The target is a bacterial DUF4258 domain-containing protein: MVKRKSLRPAKEPNLMQKIRVALASGDYLDTVHASERQAERNITAPEYEYVLKHGWHEASKDRLDESYDAWNYAIRGRTLEQRELRVIVSFDPAGLLIITVIDLEVA

The starting binder is a nanobody (VHH): QVQLQESGGGLVQAGGSLRLSCAVSGIDDGKYFGYWYRQAPGKQRELVAIILTSGGANYADSAKGRFTISRDNTKNTVYLQMDNLKPEDTAVYYCNALHGGVKYWGQGTQVTVSS

This is the structural model for those sequences.
Amino acid sequence: MVKRKSLRPAKEPNLMQKIRVALASGDYLDTVHASERQAERNITAPEYEYVLKHGWHEASKDRLDESYDAWNYAIRGRTLEQRELRVIVSFDPAGLLIITVIDLEVA
Amino acid sequence: QVQLQESGGGLVQAGGSLRLSCAVSGIDDGKYFGYWYRQAPGKQRELVAIILTSGGANYADSAKGRFTISRDNTKNTVYLQMDNLKPEDTAVYYCNALHGGVKYWGQGTQVTVSS
């Protein structure tokens, strides 16, 4: 077996399940940036939580945060009110981080 | 049992500095989200800064460029270094830890900035 030198960390193999576990346990936090974006767009915590529980991994929008050598993952979906959101998340040893919430229907 | 103890508050002249400390006991694995909040008289409590287990920091706009949150995992202590203090920074400062789905609060420490 040849060990490849990787310039990028591996992505989470069970991303959606890990997110759902963190939401259920309460081990997640809104960053200041996510909170400011929520207030600006009148997006509530139940709305982005619904998208995190029921949406899909939009893998093409994942971005490596090279400062922390960690992936930011994009989760996309529609709320019960049919707002389309992209929720950017990452992980810390203490739990899930909500990095930002983007309302995709606002131009 | 989880306990948070703030210290380092006090009276300081405008332009001065203070370092707040928050000793965290009862979280032996060090896996918690740390926070500083503040509340001025007659105002809503506002988030100042967040620190991750990894040491990554996140700041409210009012704190950016002047305040630094940090942690020393060997002492299980979270710090807030406050520089270039202004009278509007006068408030009670609270430390928090989120661990295991529960948010723990300290008692608060008063910071007073005179002009």

The site combines a target strand carrying Tyr28 and Leu29, the start of a helix at Val32, and a loop running from Asp92 to Leu97. The nanobody initially meets the strand and loop with Phe33 of CDR1, reaches Asp92 and Val32 with CDR2, and hydrogen-bonds to target Asp27 through the CDR3 backbone. Numbering is sequential along each chain and follows no antibody scheme. All structures and binding outcomes here are computed rather than measured.

Should we expect F33I/L52G/G100R to boost binding?

Result: No, a steep decline is predicted. Binder Phe33 normally lies against target Tyr28, Leu29 and the Asp92 loop, Leu52 rests on target Leu97, and the Gly100 backbone bonds to target Asp27. With all three CDRs altered, no reliable complex emerges, and the damage cannot be assigned to one change.

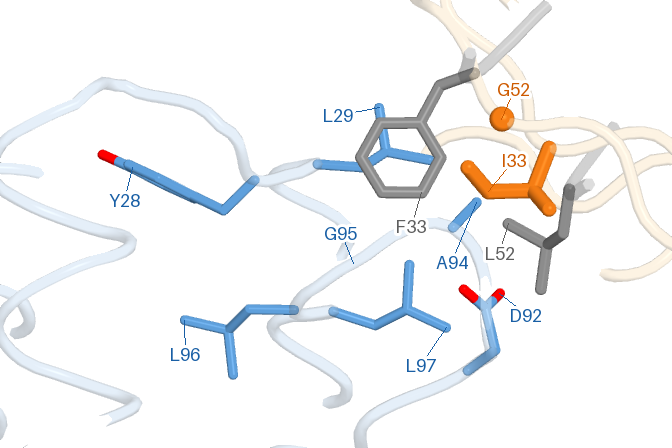
F33I and L52G near target Tyr28, Leu29, Asp92 and Leu97, with old side chains gray, new ones orange and target residues blue. The close-ups each come from a single predicted structure, whose polar contacts are dashed; the text follows the consensus of the predictions, so the two can differ.

Is the I50V/L52M/L98V variant going to bind the target worse?

Result: Yes, much worse in the prediction. In CDR2, Ile50 covers target Leu29 and Thr31 and Leu52 meets target Leu97, while Leu98 of CDR3 grazes target Gly26 and Tyr28. The replacements are all nonpolar, yet the variant finds no dependable placement, suggesting that shape matters as well as hydrophobicity.

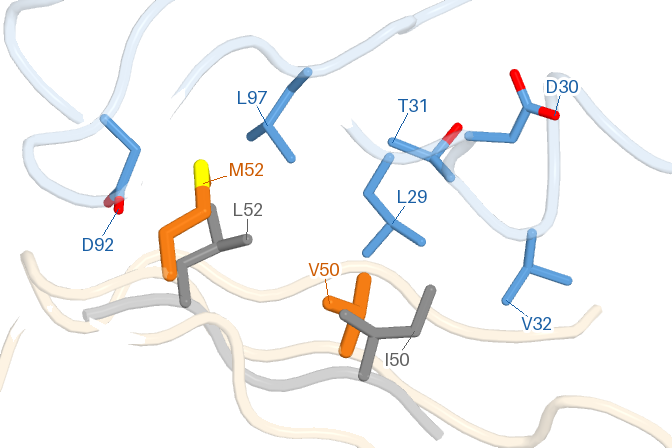
L52M and I50V beside target Leu29, Thr31 and Leu97.

Is Y35K/N58Q/Y59S a stronger or weaker binder than the running best?

Result: Neither, it is predicted to be about on par. Binder Gln58 keeps asparagine's hydrogen bond to the target Val32 backbone and lies against Thr31 and Val32. Lys35 only brushes target Leu29, where tyrosine packed, and binder Ile50 loses Leu29 too. Ser59 gives up a faint touch on Val32. Gains and losses may cancel, and the starting design stays.

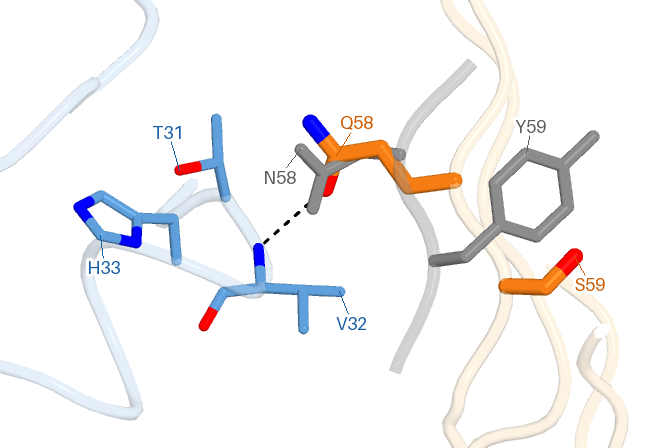
N58Q and Y59S near target Thr31, Val32 and His33.

Is T53A bad news for binding?

Result: No, good news: predicted binding rises. This CDR2 position gives up its side-chain hydrogen bond to target Asp92 but keeps the backbone one, and alanine nestles against target Ala94 as well as Pro93. Binder Ser54 gains a side-chain bond to Asp92. A small methyl group seems to suit the loop, with the neighbor taking over the polar role. T53A is carried forward.

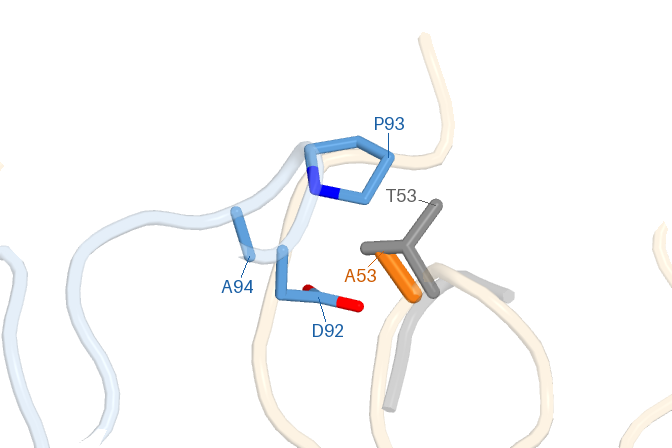
T53A at target Asp92, Pro93 and Ala94.

Will F33M/S54G/G100L let the binder engage the target more strongly?

Result: No, far less strongly, according to the model. The variant removes the ring of binder Phe33 and the Ser54 hydroxyl that bonds to target Asp92, and adds bulk where the Gly100 backbone meets target Asp27. No trustworthy binding arrangement results, so the individual costs are unknown.

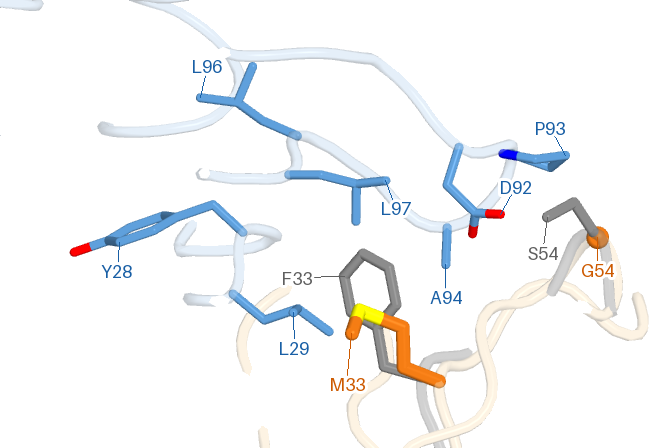
F33M and S54G near target Leu29, Asp92 and Leu97, with the variant laid onto the earlier design's pose.

Should we expect L52T to boost binding?

Result: No, expect a large decline. Binder Leu52 packs against target Leu97, whereas Thr52 touches and hydrogen-bonds to target Asp27, on another part of the site. The binder appears to have shifted, and the new polar contact evidently does not make up for the old fit.

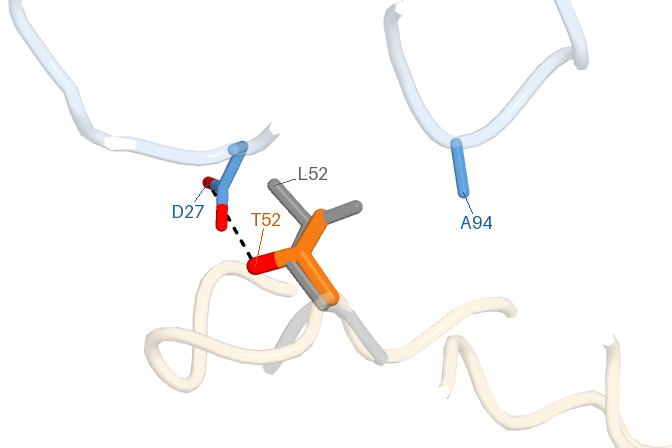
L52T near target Asp27 and Ala94, with the old binder laid onto the new pose.

Is the S54T/N58D/Y59I variant going to bind the target worse?

Result: No, it is predicted to bind better. Binder Asp58 hydrogen-bonds to the backbone of target His33 as well as Val32, plausibly because a carboxylate suits the free amide groups at the start of a helix. Thr54 keeps the bonds to target Asp92 and adds packing on Pro93, while Ile59, like tyrosine, merely skims Val32.

Elsewhere, binder Leu47, Asp61 and Leu98 gain contacts with target Val32, Glu36 and Tyr28 respectively, while binder Phe33 loses Tyr28 and Ala53 loses Ala94. The changes share the credit and are all carried forward.

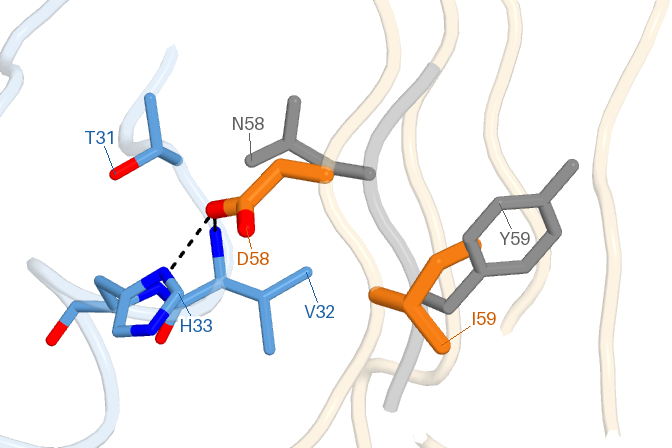
N58D and Y59I beside target Thr31, Val32 and His33.

Is F33I/T54S/D58A a stronger or weaker binder than the running best?

Result: Much weaker, as computed. Isoleucine replaces the binder ring lying between target Leu29 and Leu97, Ser54 lacks threonine's methyl near target Pro93, and Ala58 has no side-chain group to bond to the target helix. The model cannot place this variant with confidence, and any of these losses could contribute.

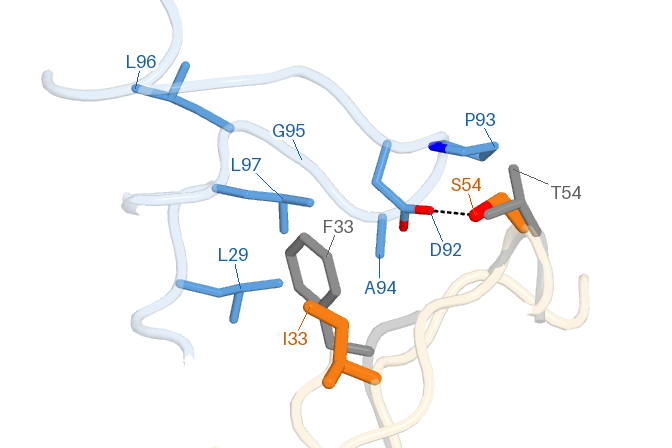
F33I and T54S near target Leu29, Asp92, Pro93 and Leu97.

Does F33M spell trouble for binding?

Result: Yes, predicted binding suffers badly. Binder Met33 still reaches target Leu29, Asp92, Ala94 and Gly95, but misses Leu97. Binder Asp58 also slips off target Thr31, and Gly100 loses its bond to target Asp27. A flexible chain probably cannot fill this space or steady the interface as a broad, rigid ring does.

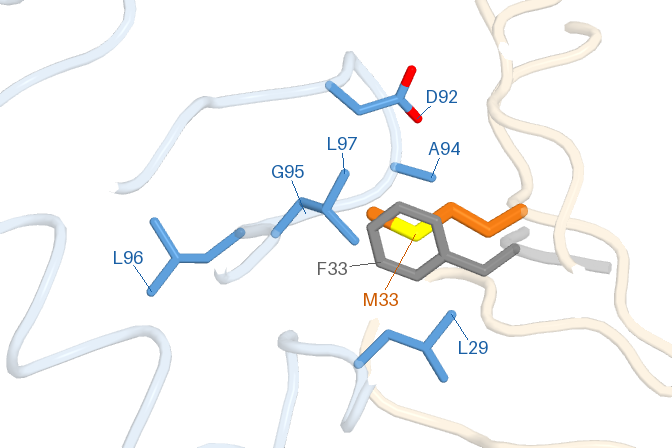
F33M among target Leu29, Asp92, Ala94, Gly95 and Leu97.

Will D58T let the binder engage the target more strongly?

Result: No, modelled engagement is far weaker. The hydrogen bonds to the backbone of target Val32 and His33 vanish, leaving Thr58 just brushing target Ala34. Binder Leu47, Ile50 and Leu98 lose packing too, although Phe33 regains target Tyr28. Asparagine, glutamine and aspartate all reach the Val32 backbone, so threonine may lack the necessary length or geometry.

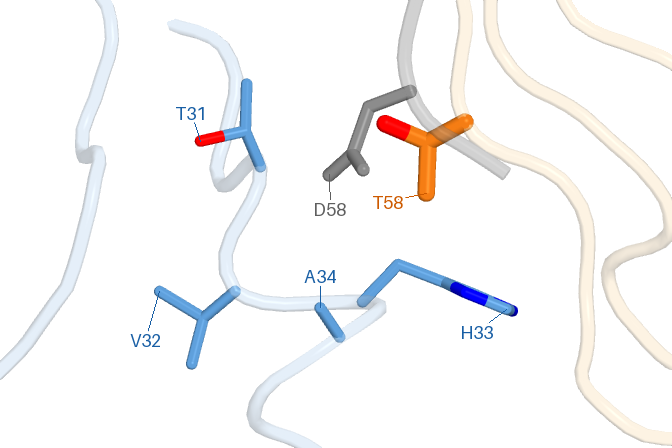
D58T beside target Thr31, Val32, His33 and Ala34.

Should we expect F33V/A57S/L98Y to boost binding?

Result: No, expect a sharp decline. Binder Val33 is much smaller than the ring it replaces, Tyr98 is bulkier than the leucine on target Tyr28 and Leu29, and Ser57 alters a CDR2 residue whose backbone bonds to target Tyr68. No convincing complex forms. Losing Phe33 is a reasonable suspect given F33M, but it is not isolated here.

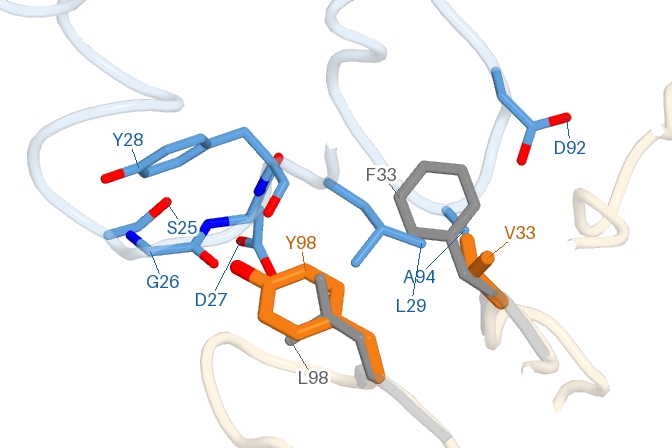
F33V and L98Y near target Tyr28, Leu29 and Asp92, with the variant laid onto the earlier design's pose.

Is the L98V variant going to bind the target worse?

Result: Yes, far worse by prediction. Binder Leu98 sits against target Tyr28 and Leu29, whereas valine, a carbon shorter, only grazes them and Gly26. Binder Asp58 loses target Thr31, and Phe33 picks up Tyr28 without rescuing the variant. CDR3 seems to need leucine's reach to cover this strand.

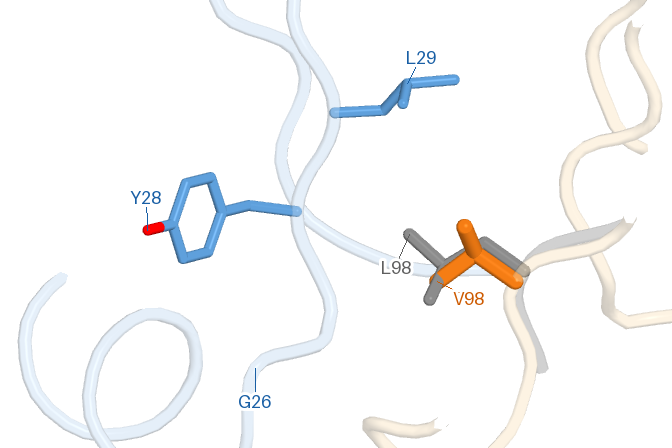
L98V opposite target Gly26, Tyr28 and Leu29.

Is K31Y/Y35F/L52Y a stronger or weaker binder than the running best?

Result: Much weaker in the model. Binder positions 31, 35 and 52 keep their respective target partners, Pro93, Leu29 and Leu97. The losses lie elsewhere: binder Asp58 and Asp61 lose their hydrogen bonds to target His33 and Glu36, and Leu98 leaves target Tyr28. Added bulk may nudge the binder out of position.

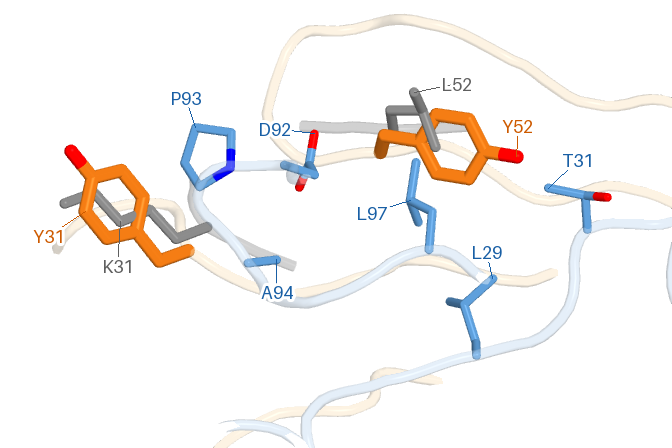
L52Y and K31Y near target Leu29, Pro93 and Leu97.

Is Y32F/Y35R/L52Q bad news for binding?

Result: Yes, computed binding falls heavily. Binder Phe32 skims target Ala94 as tyrosine did, Arg35 stays on target Leu29, and Gln52 touches target Asp92 as well as Leu97. Only the contact of binder Ile50 with target Thr31 disappears. Polar groups against leucines could be costly, but the contacts do not explain so large a drop.

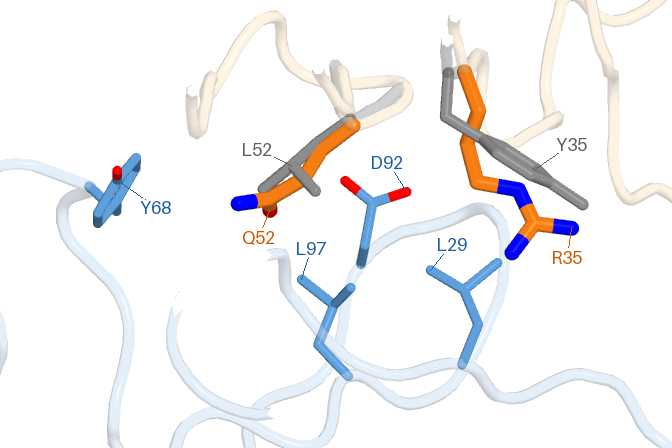
L52Q and Y35R beside target Leu29, Asp92 and Leu97.

Will L52Y let the binder engage the target more strongly?

Result: No, much less strongly, the prediction says. Tyrosine retains the contact with target Leu97, but binder Asp58 loses target Thr31 and its bond to His33, and Asp61 loses its bond to target Glu36. The same hydrogen bonds break in K31Y/Y35F/L52Y, suggesting that a ring at position 52 is enough to pry the binder away from the helix.

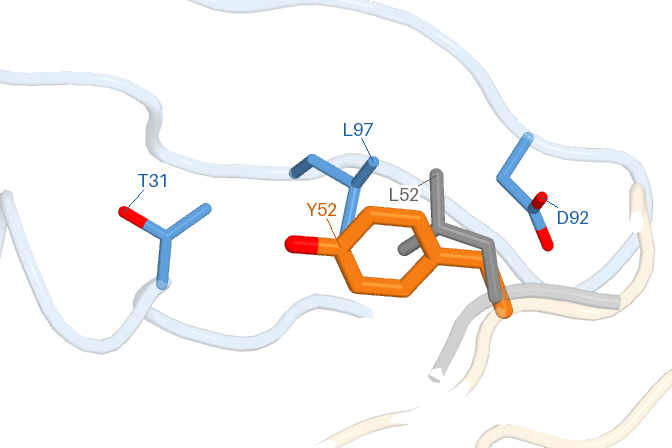
L52Y near target Thr31, Asp92 and Leu97.

Should we expect L52A/T54F/G56R to boost binding?

Result: Yes, a boost is predicted. Binder Gly56 hardly reaches target Tyr68, but arginine lies along Tyr68, Leu97 and Ile99, hydrogen-bonds to Asn72 and Ser90, and forms a salt bridge with Asp65. Its long stem and charged tip suit this mixed surface.

Binder Ala52 trades target Leu97 for Asp92, perhaps leaving room for the arginine. Phe54 loses the side-chain bond to Asp92 but keeps the backbone bond and the packing on target Pro93. Binder Asp61 gains a salt bridge with target Arg37. No change is tested alone, and all three are carried forward.

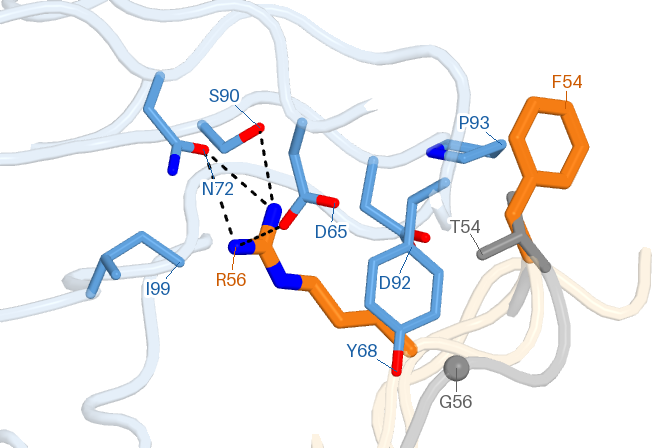
G56R and T54F among target Asp65, Tyr68, Asn72, Ser90, Pro93 and Ile99.

Is the A52Y variant going to bind the target worse?

Result: Yes, far worse as modelled. Binder Tyr52 reaches target Leu97 in place of Asp92, while binder Arg56 loses its salt bridge to target Asp65, its bond to Asn72 and its packing on Ile99. The ring probably crowds the arginine, and again seems too large for this position.

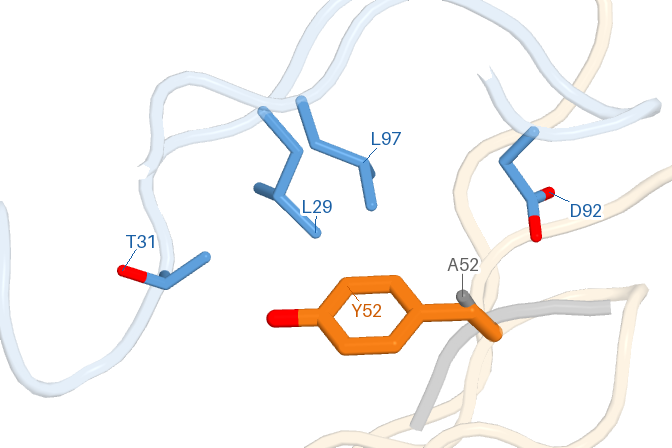
A52Y near target Leu29, Thr31, Asp92 and Leu97.

Is F54S/R56G/I59Y a stronger or weaker binder than the running best?

Result: It is predicted to be much weaker. These changes restore the starting residues. Binder Ser54 regains a side-chain bond to target Asp92 but leaves Pro93, Gly56 forfeits arginine's network, and Tyr59 only brushes target Ala34 and Ser35. Binder Leu47, Ala57 and Asp58 lose contacts too, while Phe33 regains target Tyr28. Removing Arg56 is the likeliest cause, though that remains an inference.

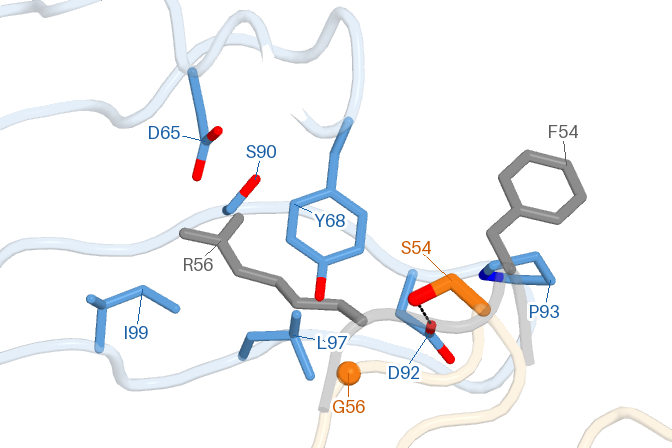
R56G and F54S near target Asp65, Tyr68, Ser90, Asp92 and Pro93.

The best design overall carries L52A/T53A/S54F/G56R/N58D/Y59I, all in CDR2. It has a confidently modelled interface and is predicted to bind far better than the start.

Its sequence is: QVQLQESGGGLVQAGGSLRLSCAVSGIDDGKYFGYWYRQAPGKQRELVAIIAAFGRADIADSAKGRFTISRDNTKNTVYLQMDNLKPEDTAVYYCNALHGGVKYWGQGTQVTVSS

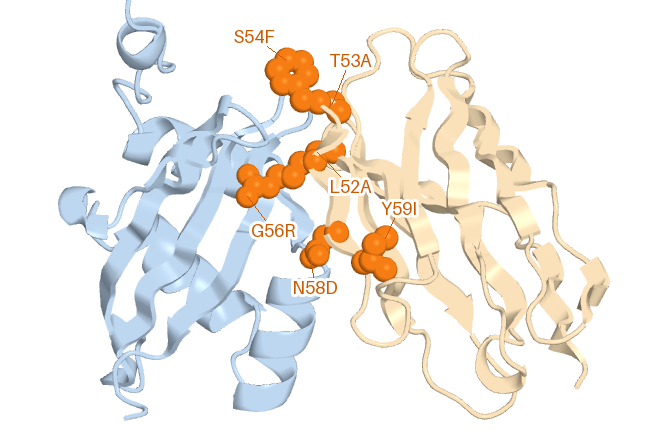
The whole final complex, with the target pale blue, the binder pale orange and side chains that differ from the start shown as orange spheres.

The predictions favor a binder that covers target Leu29 and the Asp92 loop with well-fitted nonpolar side chains: an aromatic ring at binder position 33 and leucine's reach at 98, supported by Ile50. At position 53 they favor alanine over threonine. The backbone at 53 and 54 bonds to target Asp92, and position 54 can carry a ring against Pro93. Binder Gly100 and Gly101 supply backbone bonds to target Asp27.

Around this core, the favored design places aspartate at binder position 58 against the backbone of target Val32 and His33, and arginine at 56 reaching across Tyr68 and Leu97 to Asp65. Position 52 appears to depend on its neighbors: leucine serves alongside Gly56, and alanine alongside Arg56. The predictions advise against tyrosine or threonine at 52, giving up the ring at 33, shortening Leu98, and threonine at 58.